# Substitutions in a minibinder against Xaa-Pro aminopeptidase

This site on Xaa-Pro aminopeptidase posed a mixed chemical problem. A strand offered backbone hydrogen bonds, while the surrounding loops and helices presented polar, charged and hydrophobic groups, all to be met by a minibinder of 64 residues.

Target sequence: MNELSEPVHYLDHWQGAHSPRTLPVSGTFSPVQRRVYDAVHEAQEAGIAAVAPGARYRDFHDAAQRYLTARLVEWGFIEGPVERAYELGLQRRFTMAGTGHMLGLDVHDCAQARSESYVDGVLEPGMCLTVEPGLYFQPDDLTVPPEYRGVGVRIEDDLVVTADGNENLSAALPRSAPEVEDWMARLTR

Starting binder: QDQLMEVDPISKKIRNKKGERLYSHDLVVYGFDEDGNKVERSSGSMVTKDKKDILKFLSELLLR

The two are predicted to dock like this:
Amino acid sequence: MNELSEPVHYLDHWQGAHSPRTLPVSGTFSPVQRRVYDAVHEAQEAGIAAVAPGARYRDFHDAAQRYLTARLVEWGFIEGPVERAYELGLQRRFTMAGTGHMLGLDVHDCAQARSESYVDGVLEPGMCLTVEPGLYFQPDDLTVPPEYRGVGVRIEDDLVVTADGNENLSAALPRSAPEVEDWMARLTR
Amino acid sequence: QDQLMEVDPISKKIRNKKGERLYSHDLVVYGFDEDGNKVERSSGSMVTKDKKDILKFLSELLLR
Repeated sequence: MNELSEPVHYLDHWQGAHSPRTLPVSGTFSPVQRRVYDAVHEAQEAGIAAVAPGARYRDFHDAAQRYLTARLVEWGFIEGPVERAYELGLQRRFTMAGTGHMLGLDVHDCAQARSESYVDGVLEPGMCLTVEPGLYFQPDDLTVPPEYRGVGVRIEDDLVVTADGNENLSAALPRSAPEVEDWMARLTR
Repeated sequence: QDQLMEVDPISKKIRNKKGERLYSHDLVVYGFDEDGNKVERSSGSMVTKDKKDILKFLSELLLR
């Protein structure tokens, strides 16, 4: 049990960030849930791999979104080829508009202007951001097979840009499907 | 078998008066109703010395 008290001083440089995880209530993903989960997890890995000093802010978004686009084409839910589908934004029918955002920015009305200014920017050591791809299939979307309808997965990690890459601040949480299922199995013992 | 849930920890790096590194966590657990809307199932807060202690807190919140 944590014995630390409320009188700690807040000295950090950012406001905090979400680290959402999608979990199977039963403890085991169904085959379709697993397929969607793995696609989101791999898209996230592609996004995280693009976060490094010298990279553009948009590079992690493009990496994750292109991966998801390729999966959606492979599954037959959007028309390929992948490069054209991504150019047209066809994946957006099933994804969120953004794959992440900078941390420590003011979320008031001024945040929109700051977002625009850093989208073209180059990542530098000390910057913090989220990588949070997701896939969502609406319950009433008759254009996909019934087993996909209502499935939604989002996985979010918080990163700090380092001198030679990034540090994943969310690493303590289970993230791969096997890690999630193993952790859920321990909860039911 | 179509039931998923979303857990949403918000974590901050903080320091106590002695300068020790601590982690403040707020957690929300969401389920989904039949229409697909998120519904809060539980929530809580904890300060820990080790990042990995959030797994113990999450386990406690889910098992309550």

All structures and binding effects here came from computation, with none measured. Each design was compared with the parent sequence, meaning the best so far. Residues belong to the binder unless labelled as the target's.

## Design 1: S11H, R21N, R41K, I54V

The substitutions were S to H at position 11, R to N at 21, R to K at 41 and I to V at 54. S11 had grazed target W14 and A17, R21 had formed a salt bridge with target D12, and I54 had touched target L173.

Together they had no clear effect on predicted binding, and the parent sequence stayed. H11 met target W14 and made a backbone hydrogen bond with target A17, but the salt bridge vanished, perhaps cancelling the gain.

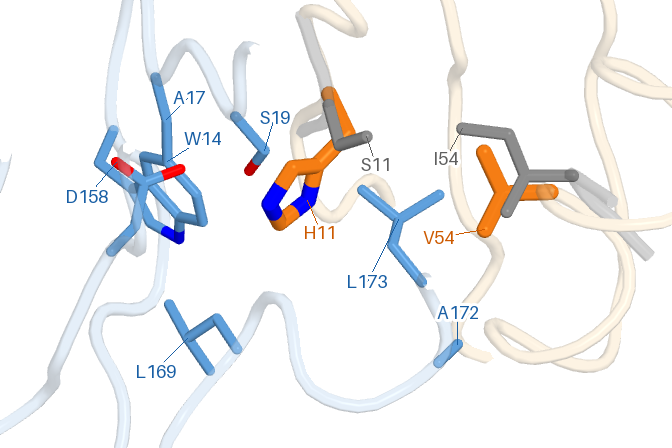
S to H at 11 and I to V at 54, with old side chains gray, new ones orange and target residues, including W14, A17 and L173, blue. The close-ups each come from a single predicted structure, whose polar contacts are dashed; only those that persist from model to model count as bonds in the text.

## Design 2: L4D, L55F

L to D at position 4 came with L to F at 55. L4 had nestled among target T22, P24, F29 and Q33, and L55 against target P174.

With this pair, the binder was expected to underperform the parent sequence. No reliable complex emerged, though placing a charge in a partly hydrophobic patch was a plausible cost.

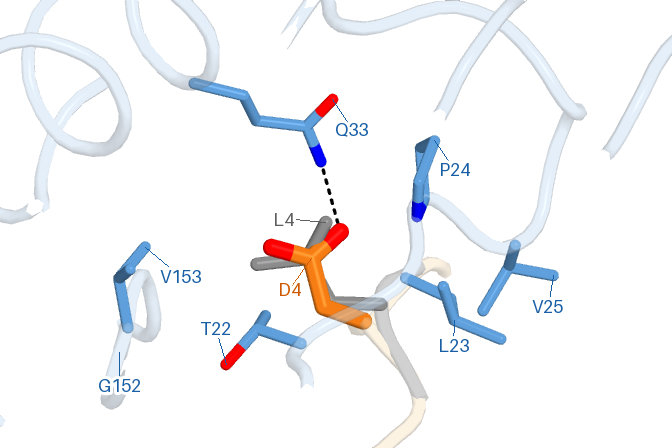
L to D at 4, near target T22, P24 and Q33.

## Design 3: D2N, D8E, K13P, R64Q

This design changed D to N at position 2, D to E at 8, K to P at 13 and R to Q at 64. D2 had grazed target Q33, while D8 had hydrogen-bonded to target H18 and K13 to target D12.

The modelled binder plausibly bound better, and it became the parent sequence. E8 lay against target P20 and formed a salt bridge with target R154, N2 made a backbone hydrogen bond to target Q33, and P13 met target W14. Glutamate's extra reach may have helped, although no substitution was tested alone.

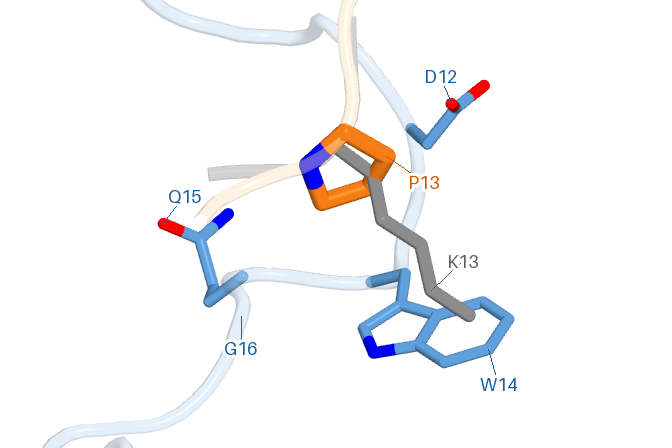
K to P at 13, near target D12 and W14, with the old binder laid onto the new pose.

## Design 4: L4F, K12Q, K51E, L63F

Next came L to F at position 4, K to Q at 12, K to E at 51 and L to F at 63. L4 had occupied the patch around target F29, while K12 had brushed target Q15 and L63 target L187.

The variant was dropped for weaker predicted binding. Its placement was uncertain, but phenylalanine may have been too bulky at position 4.

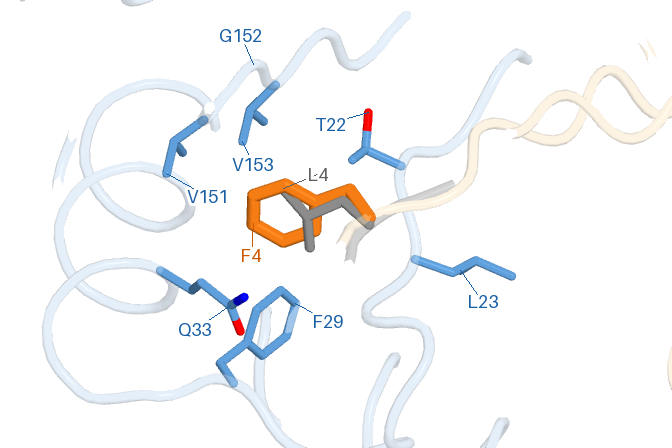
L to F at 4, near target T22, F29 and Q33.

## Design 5: N2D, L4K, E8R, I54P

The substitutions were N to D at position 2, L to K at 4, E to R at 8 and I to P at 54. The old residues had contacted target Q33, F29, R154 and L173, respectively.

Introducing them sharply decreased predicted affinity and left no dependable pose. R8 could have repelled target R154, K4 could have buried a charge, and proline, lacking a backbone amide hydrogen, could have disrupted the binder's helix.

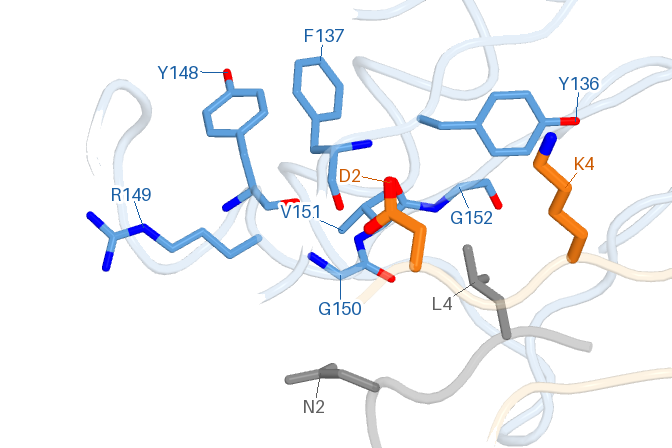
L to K at 4 and N to D at 2, laid onto the earlier pose near target Y136, R149 and G150.

## Design 6: L4Y, E8R, R21Y, L58F

This design combined L to Y at position 4, E to R at 8, R to Y at 21 and L to F at 58. L4 had touched target F29, E8 target R154, and L58 target W183.

The combination weakened predicted binding. Contacts could not be assigned, but two suspects recurred: an aromatic ring at 4 and a reversed charge at 8.

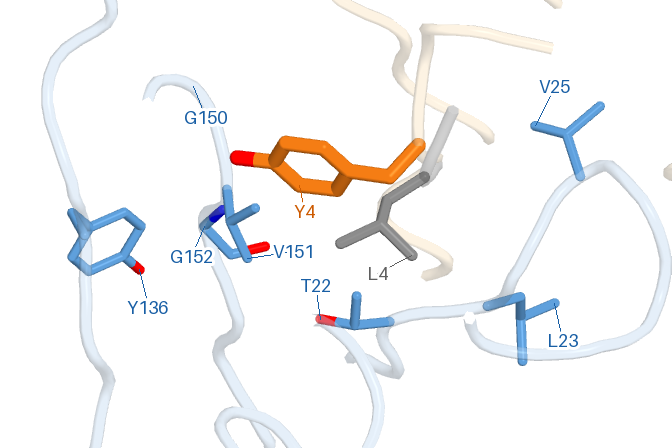
L to Y at 4, laid onto the earlier pose near target T22, V25 and V151.

## Design 7: E6Y, E8L, K12H, R21F

E to Y at position 6 and E to L at 8 accompanied K to H at 12 and R to F at 21. Both glutamates had formed salt bridges with target R154.

With these included, the binder was expected to trail the parent sequence. Its pose was unresolved, but removing both acids probably cost it the attraction to that arginine.

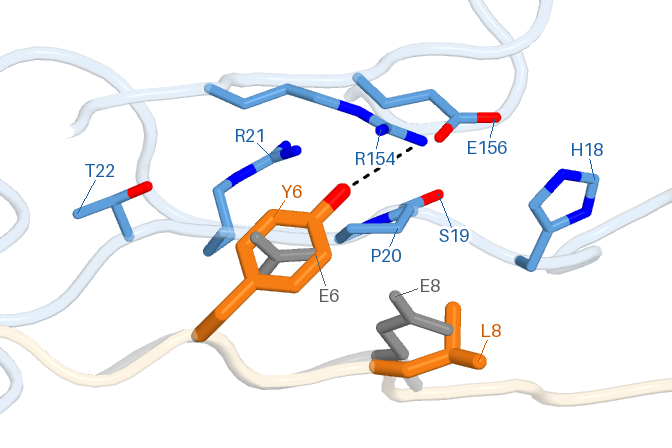
E to Y at 6 and E to L at 8, near target P20 and R154.

## Design 8: M5K, L55K

The changes were M to K at position 5 and L to K at 55. M5 had rested on target L23 and V25, and L55 on target L173, P174 and W183.

The modelled binder plausibly bound far worse and could not be placed reliably. Either lysine may have had to shed water against a nonpolar surface, with little in return.

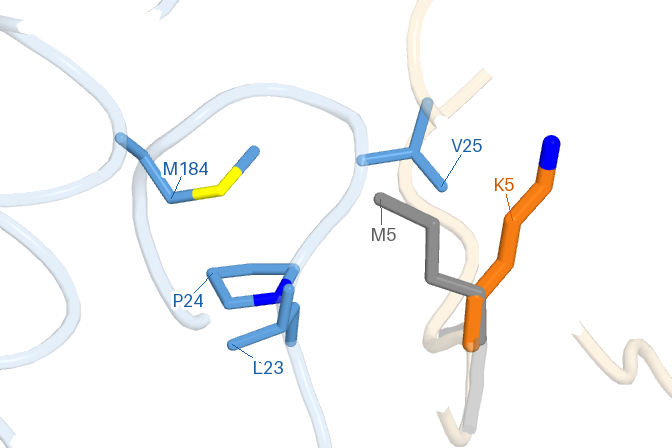
M to K at 5, near target L23, V25 and M184.

## Design 9: I10T, D35K

I to T at position 10 came with D to K at 35. I10 had leaned on target H18, while D35 had only skimmed target P139.

This variant was predicted to bind better and was kept as the parent sequence. T10 hydrogen-bonded to target H18, K51 gained a hydrogen bond to the backbone of target L169, and K35 stayed peripheral. Threonine's hydroxyl likely suited the polar histidine, though the charge change at 35 could also have contributed.

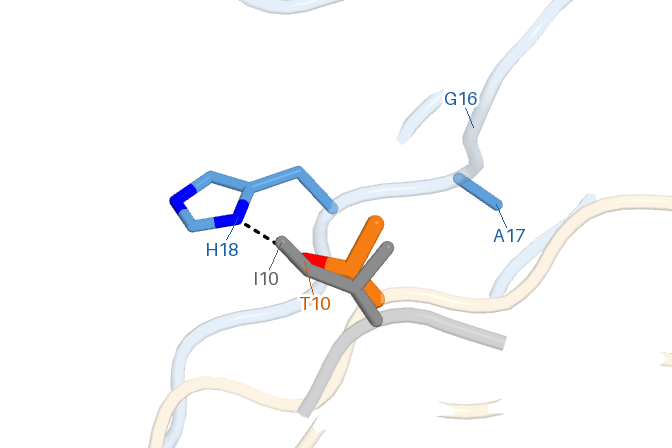
I to T at 10, near target G16, A17 and H18.

## Design 10: L27A, S42A, L55Q, S59D

This design changed L to A at position 27, S to A at 42, L to Q at 55 and S to D at 59. L55 had touched target P174 and W183, and S59 had hydrogen-bonded to that tryptophan. The other two had no lasting target contacts.

Introducing the set greatly increased predicted affinity, and all four were carried forward. D59 kept the hydrogen bond and reached target L187, while Q55 stayed on target P174. Nearby, L58 gained target L173 and L62 gained target L23, although K51 lost its bond. A carboxylate is a good acceptor for tryptophan's ring NH, and the helix may have seated more closely, but the credit belonged to the group.

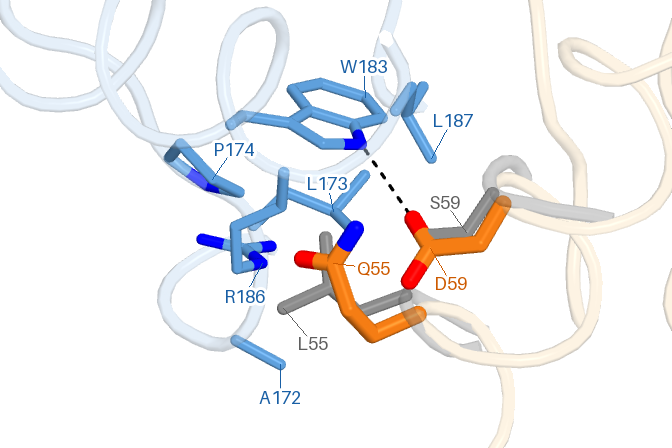
L to Q at 55 and S to D at 59, near target P174, W183 and L187.

## Design 11: Q1N, P13T, E34M, L62W

The substitutions were Q to N at position 1, P to T at 13, E to M at 34 and L to W at 62. P13 had touched target Q15, and L62 had sat among target L23, W183 and L187.

They greatly weakened predicted binding. W62 traded target W183 for M184, M5 lost its packing against target L23, and T13 made only glancing contacts. The large indole may have crowded the place where the binder's helix and strand converged.

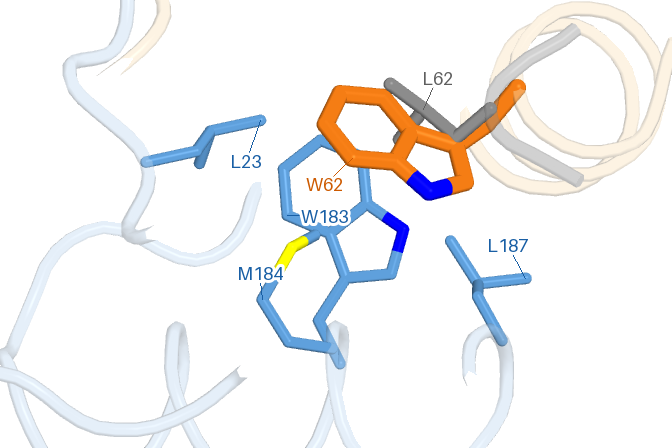
L to W at 62, near target L23, W183, M184 and L187.

## Design 12: Q1M, E8K, S11D, L62F

Here Q to M at position 1 joined E to K at 8, S to D at 11 and L to F at 62. E8 had paired with target R154, S11 had bonded backbone to backbone with target A17, and L62 had touched target W183.

Carrying these, the binder was expected to fall far below the parent sequence. No trustworthy pose was found, so repulsion at 8 and crowding at 62 remained conjectures.

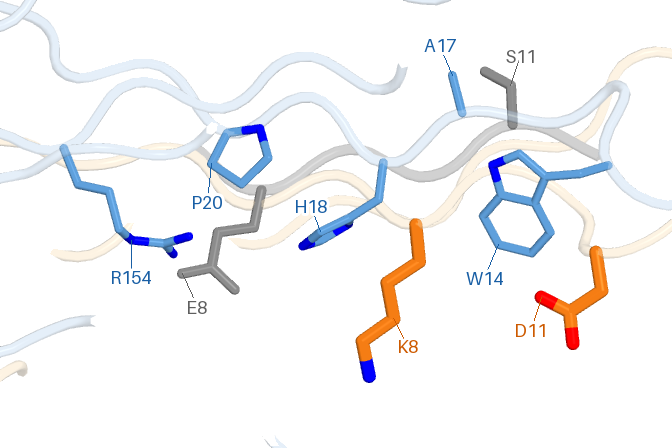
E to K at 8 and S to D at 11, laid onto the earlier pose near target A17, P20 and R154.

## Design 13: Q3G, G36N

Q to G at position 3 came with G to N at 36. Q3 had met target V25 through packing and a backbone hydrogen bond, and G36 had grazed target P139.

The modelled binder plausibly bound about the same, so the parent sequence stood. G3 kept the backbone bond, which needed no side chain. N36 settled against target P139 and G150, perhaps offsetting packing lost at target P24 and V25.

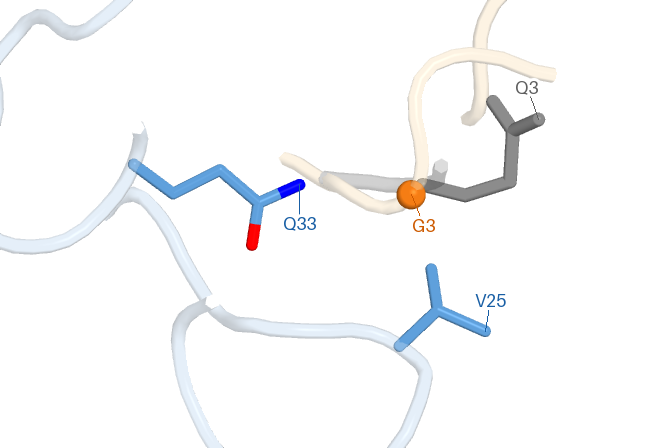
Q to G at 3, near target V25 and Q33.

## Design 14: L4I, E6I, T10S, L62M

This design changed L to I at position 4, E to I at 6, T to S at 10 and L to M at 62. The old residues had engaged target F29, R154, H18 and W183, respectively.

The variant was dropped, with far worse predicted binding. I4 lost target P24 and Q33, I6 could form no salt bridge, and S10 no longer hydrogen-bonded to target H18. M62 kept its partners, but L58 lost target L173. Several modest losses probably added up, even though three substitutions looked conservative.

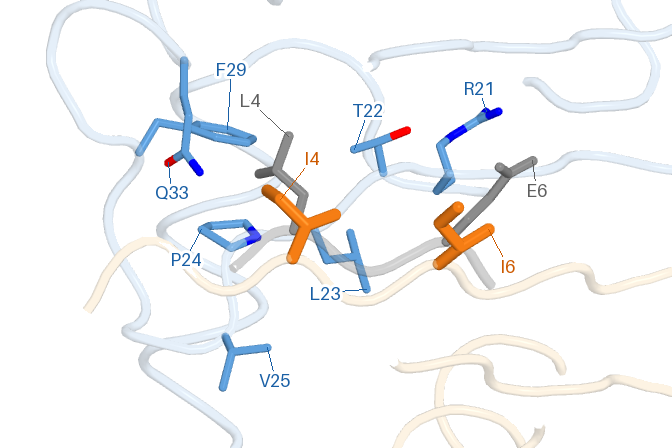
L to I at 4 and E to I at 6, near target R21, T22 and F29.

## Design 15: L4Q, K35S, G36N, L63I

The substitutions were L to Q at position 4, K to S at 35, G to N at 36 and L to I at 63. L4 had filled the patch around target F29, K35 and G36 had skimmed target P139, and L63 had touched target L187.

Introducing them left predicted affinity essentially unchanged, and none was retained. Q4 kept target T22, met target V151 and G152, and hydrogen-bonded to the backbone of target G150. I63 still touched target L187. Flexible, uncharged glutamine apparently found alternative partners.

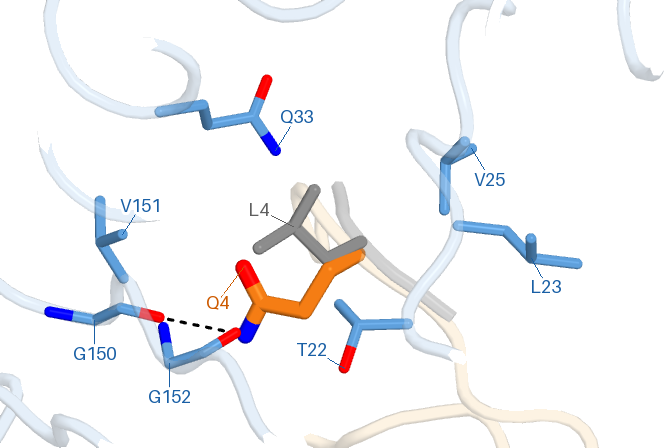
L to Q at 4, near target T22, G150, V151 and G152.

## Design 16: Q1S, Q3G, P9V, L63A

This design combined Q to S at position 1, Q to G at 3, P to V at 9 and L to A at 63. Q3 had touched target V25, P9 had made backbone hydrogen bonds with target H18 and S19, and L63 had rested on target L187.

The set greatly weakened predicted binding. V9 kept target S19 but lost the bond to target H18, and A63 no longer reached the target. Since G3 had been tolerated earlier, losing proline's rigidity or leucine's packing seemed the likelier cause.

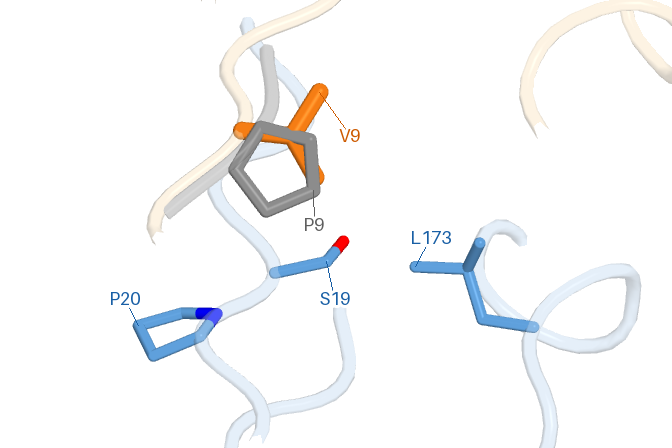
P to V at 9, near target S19, P20 and L173.

## What the predictions favored

Design 10 was the best overall, with far better predicted binding than the start. It accumulated the substitutions of designs 3, 9 and 10.

Final binder: QNQLMEVEPTSKPIRNKKGERLYSHDAVVYGFDEKGNKVERASGSMVTKDKKDIQKFLDELLLQ

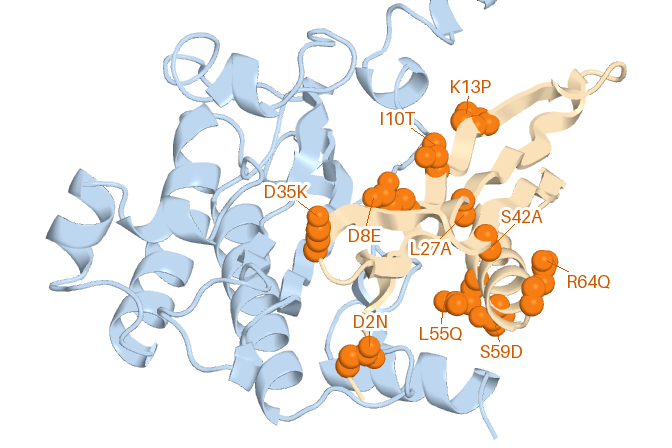
The final complex, with the target pale blue, the binder pale orange and side chains that differ from the start as orange spheres.

The predictions favored an extended strand whose positions 3, 5, 7, 9 and 11 paired with the backbone of target V25, L23, R21, S19 and A17. Along it they favored leucine at 4, with glutamine a possible alternative, nonpolar side chains at 5 and 7, glutamates at 6 and 8 for target R154, proline at 9, and threonine at 10 for target H18.

On the helix, they favored aliphatic residues at 54, 58, 62 and 63 against target L23, L173, W183 and L187, with glutamine at 55 and a hydrogen-bond acceptor such as aspartate at 59. Designs fared worse with charges or aromatic rings at 4, lysines at 5 and 55, no acid at 6 or 8, or a replacement for leucine at 62. Because substitutions always came in groups, each preference remained an inference.